# Nanobody replacements at the surface of a DUF1488 protein

The target was a DUF1488 domain-containing protein from Phenylobacterium, and the sequence used may represent a single domain of it. Its site consisted mainly of strands and loops, with a small contribution from a helix.

Target sequence: MRTFTCFTTDQRYGVPTLSFILAADEERAREIARRELLSAREHTGIELHENGRCIFTEKRSFAS

The binder was a nanobody (VHH) of 123 residues, with three variable loops, CDR1 to CDR3, carried on a framework.

Starting sequence: EVQLVESGGGLVQPGGSLTLSCAASGFTFSRRAMAWYRQAPGKKRELVAGINTGGIAAYMDSVKGRFTISRDNAKNSVYLQMNSLRAEDTAVYYCATSDSDGNKIGYYDDILWGQGTLVTVSS

Predicted starting complex, target first:
């Protein structure tokens, strides 16, 4: 199992949230990170990191 | 009662080093992620670094390569080793944890804060 770090940007706050993701590979970590991004309407983006390096980013447009 | 007590702050010259400590009590320390935040005068409190229950660390870009977060579960303590200090690192540093399961720290969650320790980087 590998540990990833997910920073989630939330429009309600000036400081991103921090989540540690335990996953077998990057593909699974990206799926978990995307689920976090979509878990609240106020989440605007994520950065996924491994070993101190950003490996994936995704931004979200607000939709009604 | 949950308590987080920071220590180790002080005055240091640019390029210097300082180690902050945070002693925790009132919760199962080994099952919680821990973090350091800081607040400079007139600015919002910002995340600096976090560490999960297994000792895996994450850093904001502004401190990556200069700061090291660590934990000692036997002493219920978390540390921040600060190297290559700059004037922009001047702030009150806060130890923090969340009351959620293990591995998430969030600004809007029930974050528990210490009283803070002042770090001043000046000539």
């Amino acid at each position: 199992m590998r540990t990833f770090t997910c920073f989630t940007t939330d429009q309600r706050y000036g400081v991103p949230t921090l989540s540690f993701i335990l996953a077998a590979d990057e593909e699974r970590a990206r799926e978990i990170a995307r689920r976090e991004l979509l878990s609240a309407r106020e989440h605007t983006g994520i950065e996924l990191h491994e070993n101190g390096r950003c490996i994936f980013t995704e931004k979200r447009s607000f939709a009604s | 009662e949950v308590q987080l007590v920071e220590s180790g702050g002080g005055l240091v010259q640019p390029g210097g080093s300082l180690t902050l400590s945070c002693a925790a009590s009132g919760f199962t320390f080994s099952r919680r992620a821990m973090a350091w935040y800081r607040q400079a005068p007139g600015k919002k409190r910002e995340l600096v670094a976090g560490i999960n229950t297994g000792g895996i660390a994450a850093y904001m870009d502004s401190v990556k390569g200069r700061f090291t977060i660590s934990r000692d579960n036997a002493k219920n303590s978390v540390y921040l080793q600060m190297n290559s200090l700059r004037a922009e690192d001047t702030a009150v540093y806060y130890c923090a944890t969340s009351d959620s399961d293990g591995n998430k720290i969030g600004y809007y969650d029930d974050i528990l804060w210490g009283q803070g320790t002042l770090v001043t980087v000046s000539s």

All structures and outcomes described here were model predictions, and none was measured experimentally. Residues were numbered sequentially along each chain, without an antibody numbering scheme. Every replacement was made in the binder, and each design was built on, and compared with, the best design so far.

## CDR2 and CDR3

The first design combined G50N+G106Y+Y108N, adding side chains at glycines in CDR2 and CDR3 and removing a CDR3 aromatic ring. The starting nanobody had no reliable placement on the target, so the old residues had no assignable contacts. With these replacements in place, the binder was predicted to underperform the start. Its placement remained uncertain, and no single replacement could be blamed.

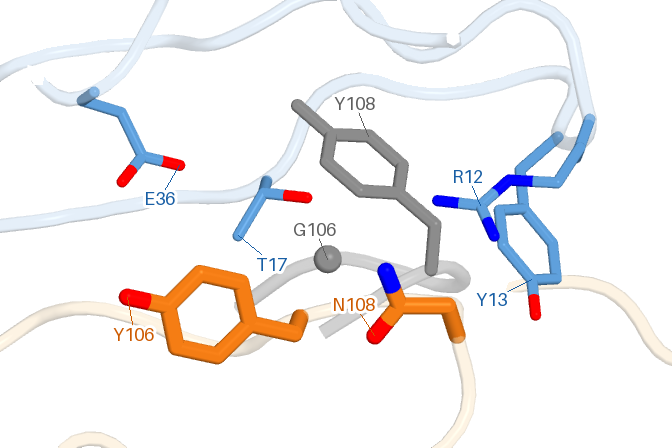
Y108N and G106Y near target R12, Y13, T17 and E36, with the old binder laid onto the new pose (old side chains gray, new ones orange, target residues blue). Here and below, any dashes link polar atoms that lie close in one sampled model; the description keeps to bonds found in a majority of the models.

The next design, N52L+I56V+K104N, again altered CDR2 and CDR3 residues whose partners were unknown. Introducing it lowered predicted binding. The set exchanged an amide for a hydrophobic group, shortened a branched side chain and removed a positive charge, but no dependable complex emerged to show which mattered.

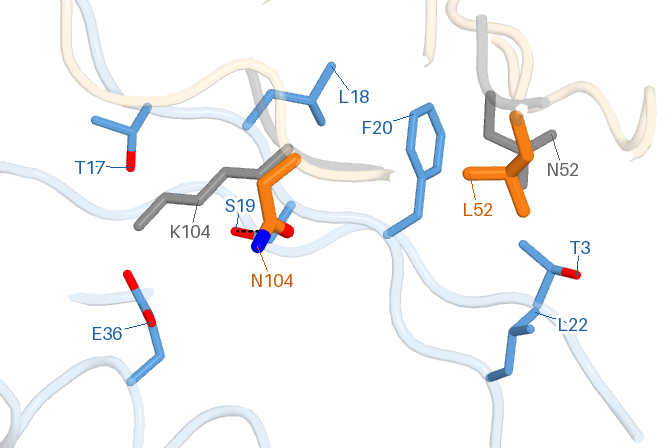
K104N and N52L near target T17, S19, F20 and E36.

K104R exchanged the CDR3 lysine, still without defined contacts, for arginine. Carrying it, the modelled complex appeared about as stable as the start, and the replacement was not kept. Retaining the charge may have made the change neutral, although the binding geometry stayed unresolved.

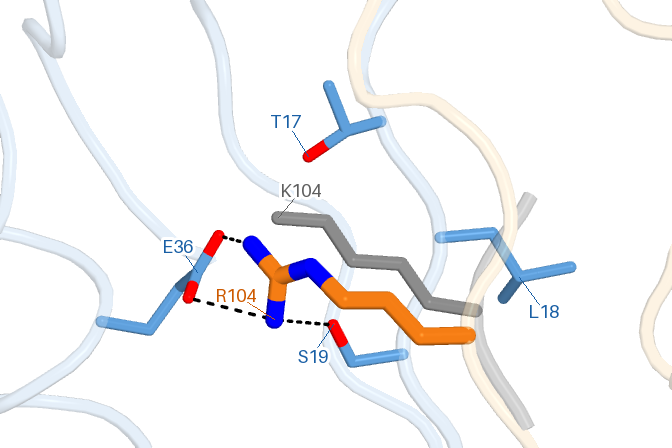
K104R beside target T17, L18, S19 and E36.

G50I put a branched hydrophobic side chain on a CDR2 glycine with no established partner. When evaluated, it hurt predicted binding. The position may have needed the small size or backbone freedom of glycine, but there were no trustworthy contacts to confirm this.

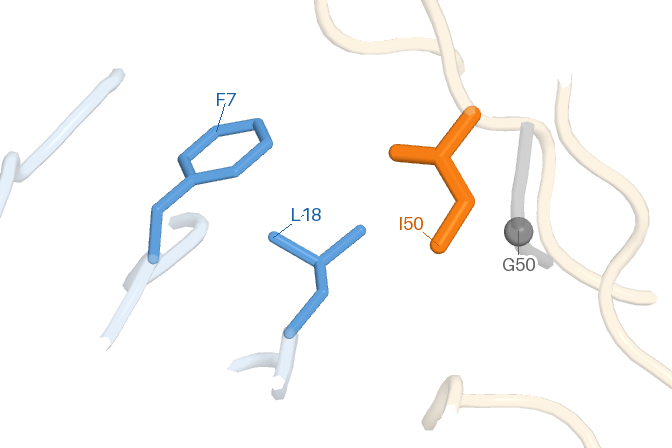
G50I beside target F7 and L18.

N52S shortened a CDR2 asparagine, also without known contacts, to serine. Once the binder acquired it, the complex was predicted to be far more stable. The nanobody now took up a defined position, with its S52 resting against target F20. The smaller side chain probably let CDR2 approach that aromatic ring closely. N52S was carried forward as the best design so far.

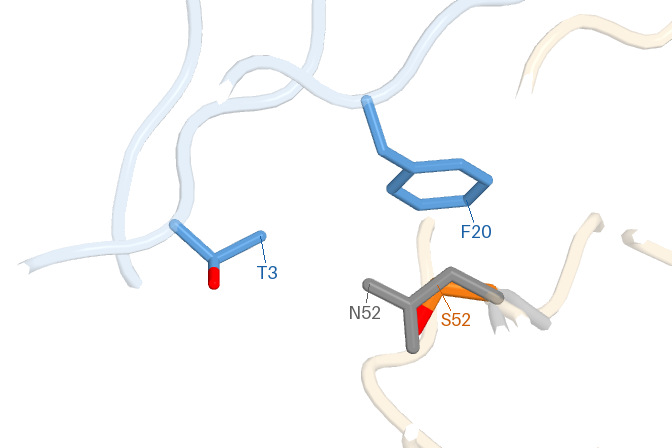
N52S beside target T3 and F20.

## CDR3 beside target Y13 and H43

Y107F removed the hydroxyl from binder Y107, which lay against target Y13 and H43 and formed a hydrogen bond to H43. The replacement worsened computed binding. The phenylalanine contacted target D10, Y13 and T17 and no longer engaged H43, suggesting that a ring here was less useful without its polar anchor.

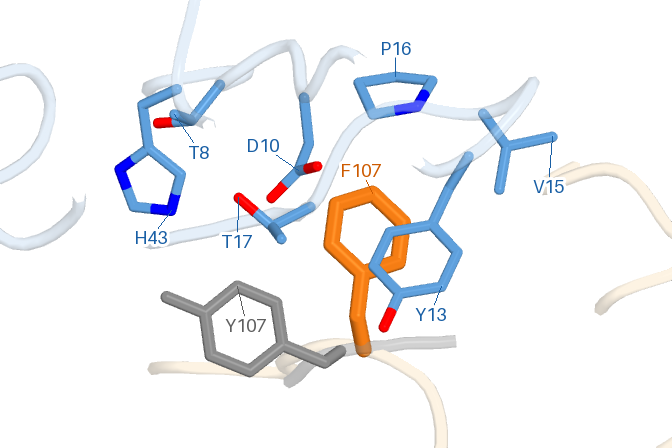
Y107F among target D10, Y13, T17 and H43.

Y107G removed the whole side chain that had met target Y13 and H43. With it in place, the binder was predicted to underperform the best design so far. The glycine backbone formed hydrogen bonds to target Y13 and T17, but binder K104 lost its packing against target S19, as did binder D109 against target Y13. A more flexible loop may have held these neighbours less well.

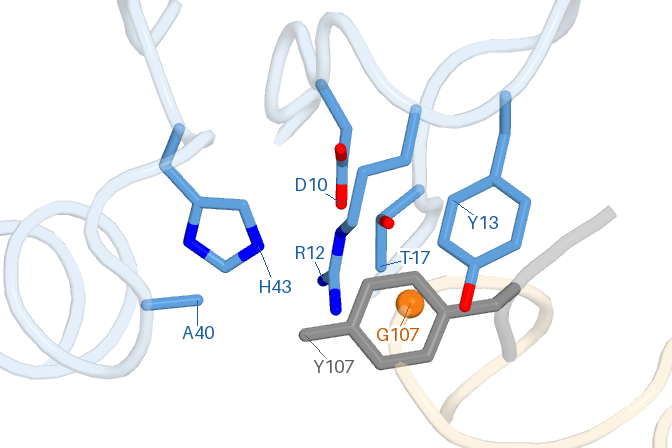
Y107G among target Y13, T17, A40 and H43.

## The target strand around L18 and F20

A33Y enlarged a CDR1 alanine that sat against target F20. Introducing it lowered predicted binding sharply, and the nanobody could no longer be placed reliably. A tyrosine ring was probably too large for the space beside that phenylalanine.

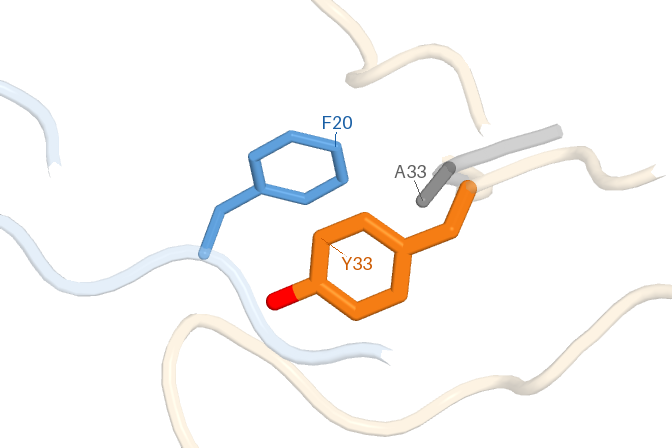
A33Y beside target F20.

A33I+D99Y+D109E changed the same alanine and two CDR3 aspartates. Binder D99 had no persistent target contact, whereas D109 touched target Y13 and formed a hydrogen bond to it. Carrying this set, the modelled complex appeared about as stable as the best design so far, which was retained. Binder I33 still met target F20, E109 kept the hydrogen bond without the packing, and Y99 found no steady partner. Elsewhere, binder M60 gained contact with target P16, while binder Y37, L47 and N103 lost packing against target V15, L18 and F20, respectively. Isoleucine therefore seemed tolerable at position 33, although opposing effects could have cancelled.

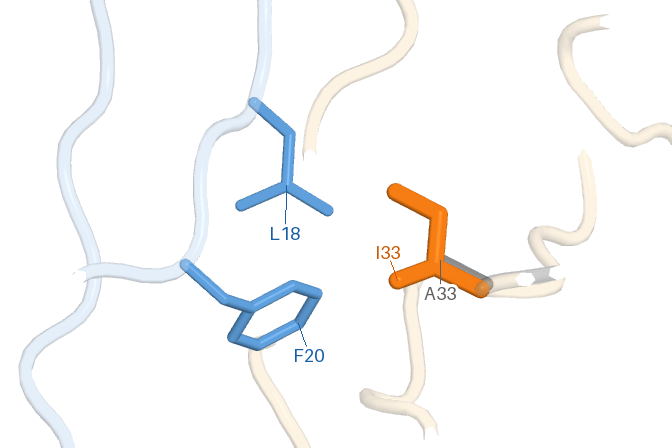
A33I beside target L18 and F20.

I105V trimmed a CDR3 isoleucine that engaged target L18 through both packing and a hydrogen bond between their backbones. On evaluation, it hurt predicted binding. Valine preserved the hydrogen bond but lost the packing. Binder K104 and Y108 also stopped packing against target T17 and V15, respectively, and the hydrogen bond from binder Y107 to target H43 disappeared. The extra carbon of isoleucine probably helped seat this whole stretch of CDR3.

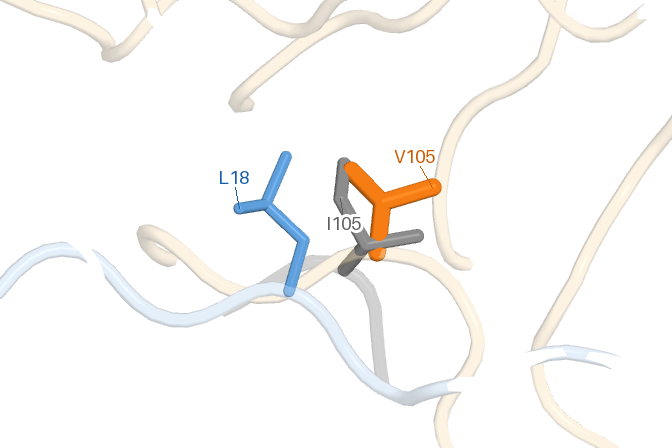
I105V beside target L18.

S52I replaced the serine lying against target F20 with a larger, hydrophobic residue. With this change, the complex was expected to be far less stable. No well-defined binding arrangement remained, suggesting that available space mattered more here than hydrophobic character.

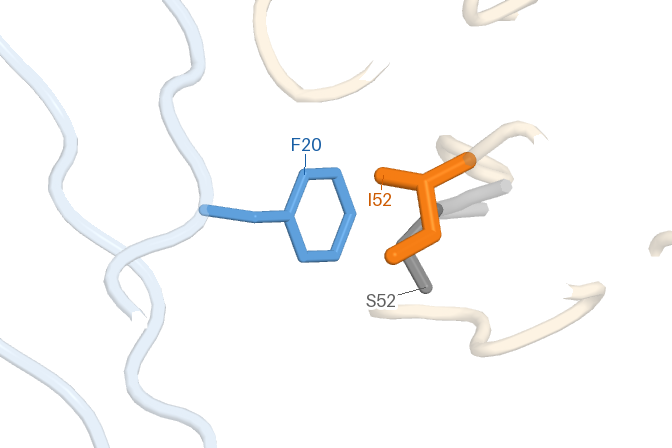
S52I beside target F20.

## CDR3 and CDR2 across the strand and its flanks

K104L replaced a lysine that ran along target T17 and S19 and formed a salt bridge with E36 in the target helix. It greatly worsened computed binding and left the nanobody's position uncertain. Leucine could offer a hydrocarbon surface but could not pair with a carboxylate, so loss of the salt bridge was a likely cause.

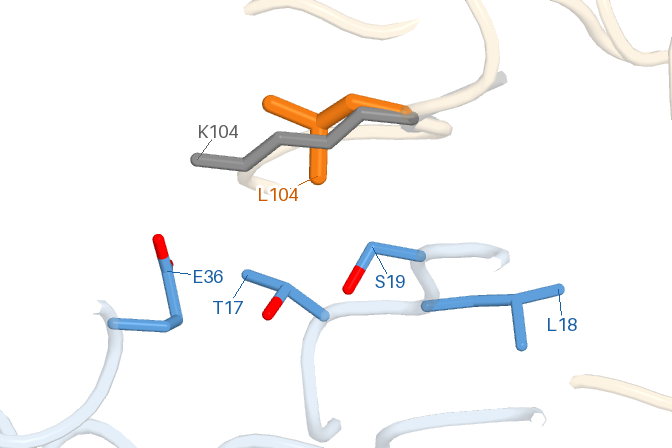
K104L near target T17, L18, S19 and E36.

S52Y+N103V+Y107L altered both loops. Binder S52 and N103 had touched target F20, N103 had also formed a backbone hydrogen bond with it, and binder Y107 had engaged target Y13 and H43. With the set in place, the binder was predicted to fall far short of the best design so far, and it had no dependable docking geometry. Crowding at position 52 would agree with S52I, but the effects were not separated.

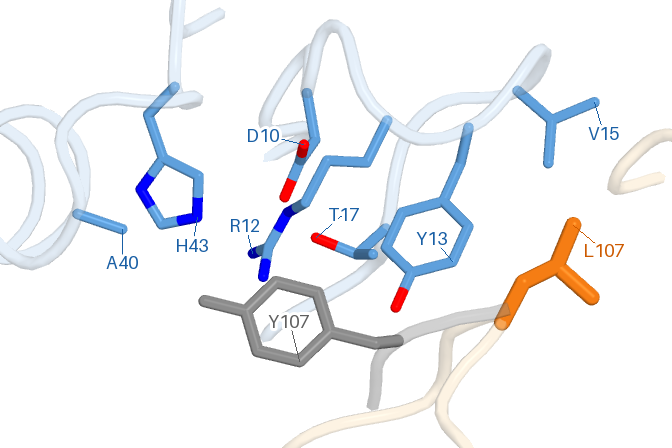
Y107L among target Y13, V15, T17 and H43.

Y107P put proline in place of the tyrosine that contacted target Y13 and hydrogen-bonded to target H43. Introducing it raised predicted binding, and it joined N52S in the best design so far. Proline kept contact with target Y13 but not H43, while binder L47 and K104 lost packing against target L18 and S19, respectively. The contacts thus did not explain the gain. Proline may have restrained the backbone in a suitable shape, which neither phenylalanine nor glycine could do in the same way.

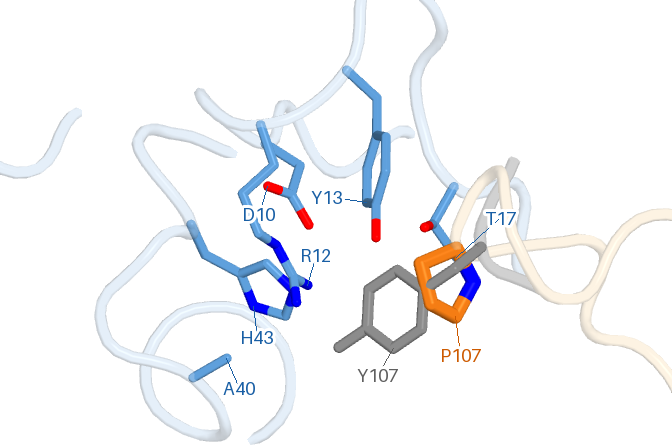
Y107P among target D10, Y13, T17 and H43.

G50R+S52L+I56Q changed CDR2, where G50 only grazed target L18 and F20, S52 met target F20, and I56 rested on target T3. Carrying these replacements, the modelled complex appeared far less stable than the best design so far. Its geometry became unreliable, plausibly through added bulk at positions 50 and 52, although I56Q may also have contributed.

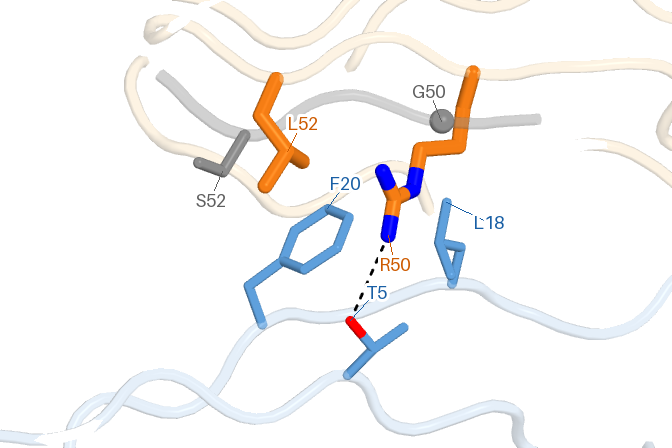
G50R and S52L near target T5, L18 and F20.

A57P+D99P+K104R placed a proline in each of CDR2 and CDR3 and lengthened the basic side chain. Binder A57 had lightly brushed target F20, D99 had lacked a steady partner, and K104 had touched target T17 and paired with target E36. When evaluated, the combination helped predicted binding, and all three replacements were carried forward. Binder P57 made only marginal contact with target T5 and F20, P99 had no lasting contact, and R104 reproduced the lysine's interactions. Binder P107 no longer packed against target Y13. Loop stiffening was a possible explanation, but no replacement could be credited individually, since K104R had been tested alone only in the starting nanobody.

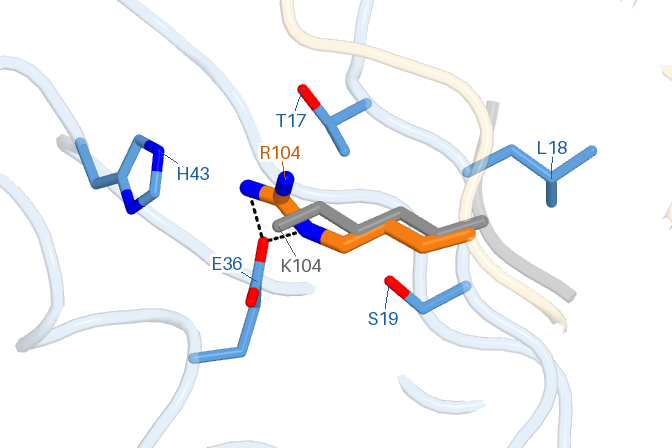
K104R near target T17, S19, E36 and H43.

N103M replaced the CDR3 asparagine that lay against target F20 and shared a backbone hydrogen bond with it. Once the binder acquired methionine, the complex was predicted to be less stable. Both interactions persisted and the side chain also reached target L22, so the contacts did not account for the decline.

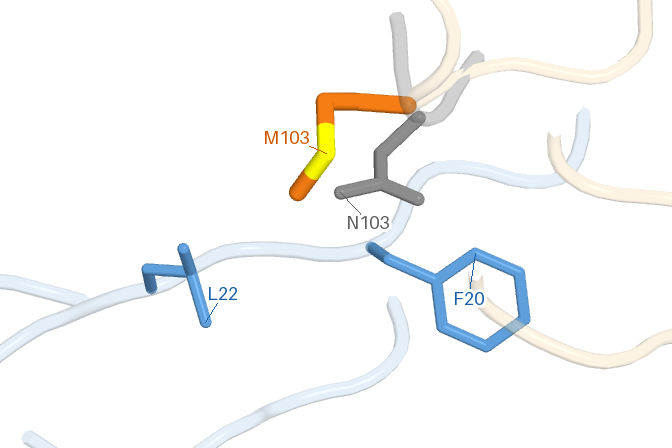
N103M beside target F20 and L22.

G50K added a long, charged side chain where glycine had just skimmed target L18 and F20. It greatly worsened computed binding, and no reliable placement survived. Together with G50I, this suggested that the position had little room for a large side chain, whether charged or hydrophobic. Burying a charge near these nonpolar residues may have added to the cost.

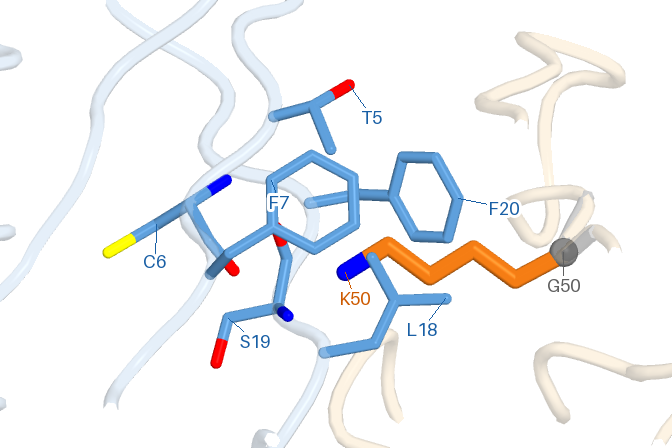
G50K near target F7, L18 and F20, with the variant laid onto the earlier design's pose.

S52N+R104K+D109A restored two starting residues and truncated an aspartate. Binder S52 had met target F20, R104 had engaged target T17 and E36, and D109 had both touched and hydrogen-bonded to target Y13. With this set in place, the binder was predicted to underperform the best design so far by a wide margin. Binder N52 still contacted target F20, but binder A33 no longer did. Binder K104 kept the salt bridge without packing against target T17, and A109 lost the hydrogen bond and scarcely reached target Y13. A poorer fit around target F20 and a weaker hold on target Y13 could both have contributed.

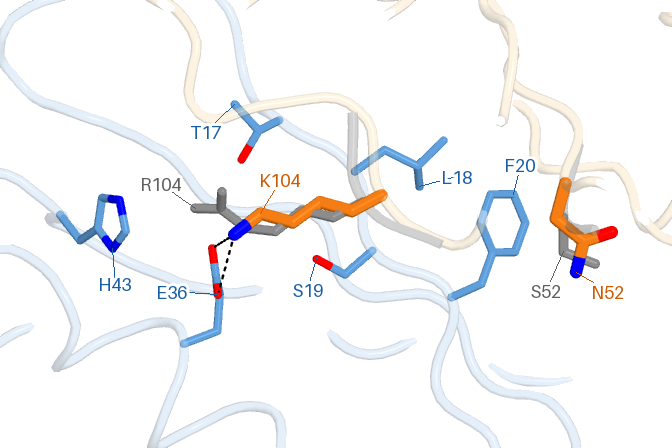
R104K and S52N near target T17, F20 and E36.

## The interface as a whole

The best design overall carried N52S+A57P+D99P+K104R+Y107P. It had a well-defined modelled interface and was predicted to bind far better than the start.

Final sequence: EVQLVESGGGLVQPGGSLTLSCAASGFTFSRRAMAWYRQAPGKKRELVAGISTGGIPAYMDSVKGRFTISRDNAKNSVYLQMNSLRAEDTAVYYCATSPSDGNRIGPYDDILWGQGTLVTVSS

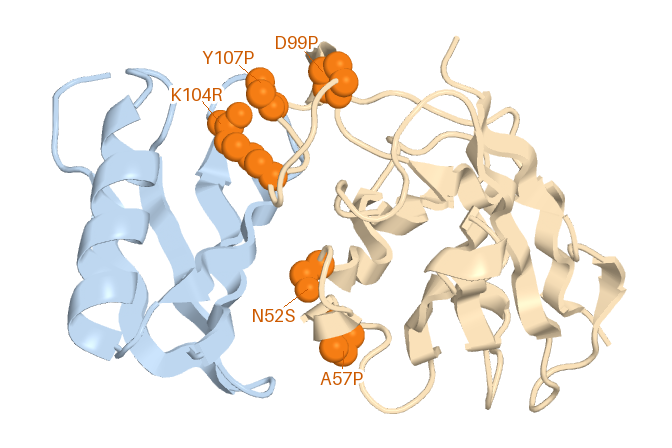
The whole final complex, with the target pale blue, the binder pale orange and side chains that differ from the start as orange spheres.

The predictions favored a close fit around target F20, which was contacted by binder A33, S52, A58 and N103. Serine at position 52 gave the one large gain, and glycine was preferred at position 50. Position 33 suited alanine and accepted isoleucine within a combination.

In CDR3, the predictions favored backbone pairing of N103 with target F20 and of I105 with target L18, with asparagine preferred to methionine and isoleucine to valine. They also favored a long, positively charged residue at position 104, lying against target T17 and reaching target E36. Proline was the best residue tried at position 107, while prolines at 57 and 99 were supported only together with K104R.

Other contacts were present in the final model but were never tested singly. Binder Y108 and D109 engaged target Y13, and binder Y37 and Y108 met target V15. Binder I56 and A58 lay against target T3 and T5, respectively. From the binder framework, L47 and M60 contacted target F7, and K64 formed a hydrogen bond to the backbone of target G52.

The predictions argued against bulky side chains at binder positions 50 and 52, tyrosine at 33, loss of the charge at 104, and phenylalanine or glycine at 107. Overall, they favored small residues around target F20 and a CDR3 that preserved its backbone pairing and salt bridge.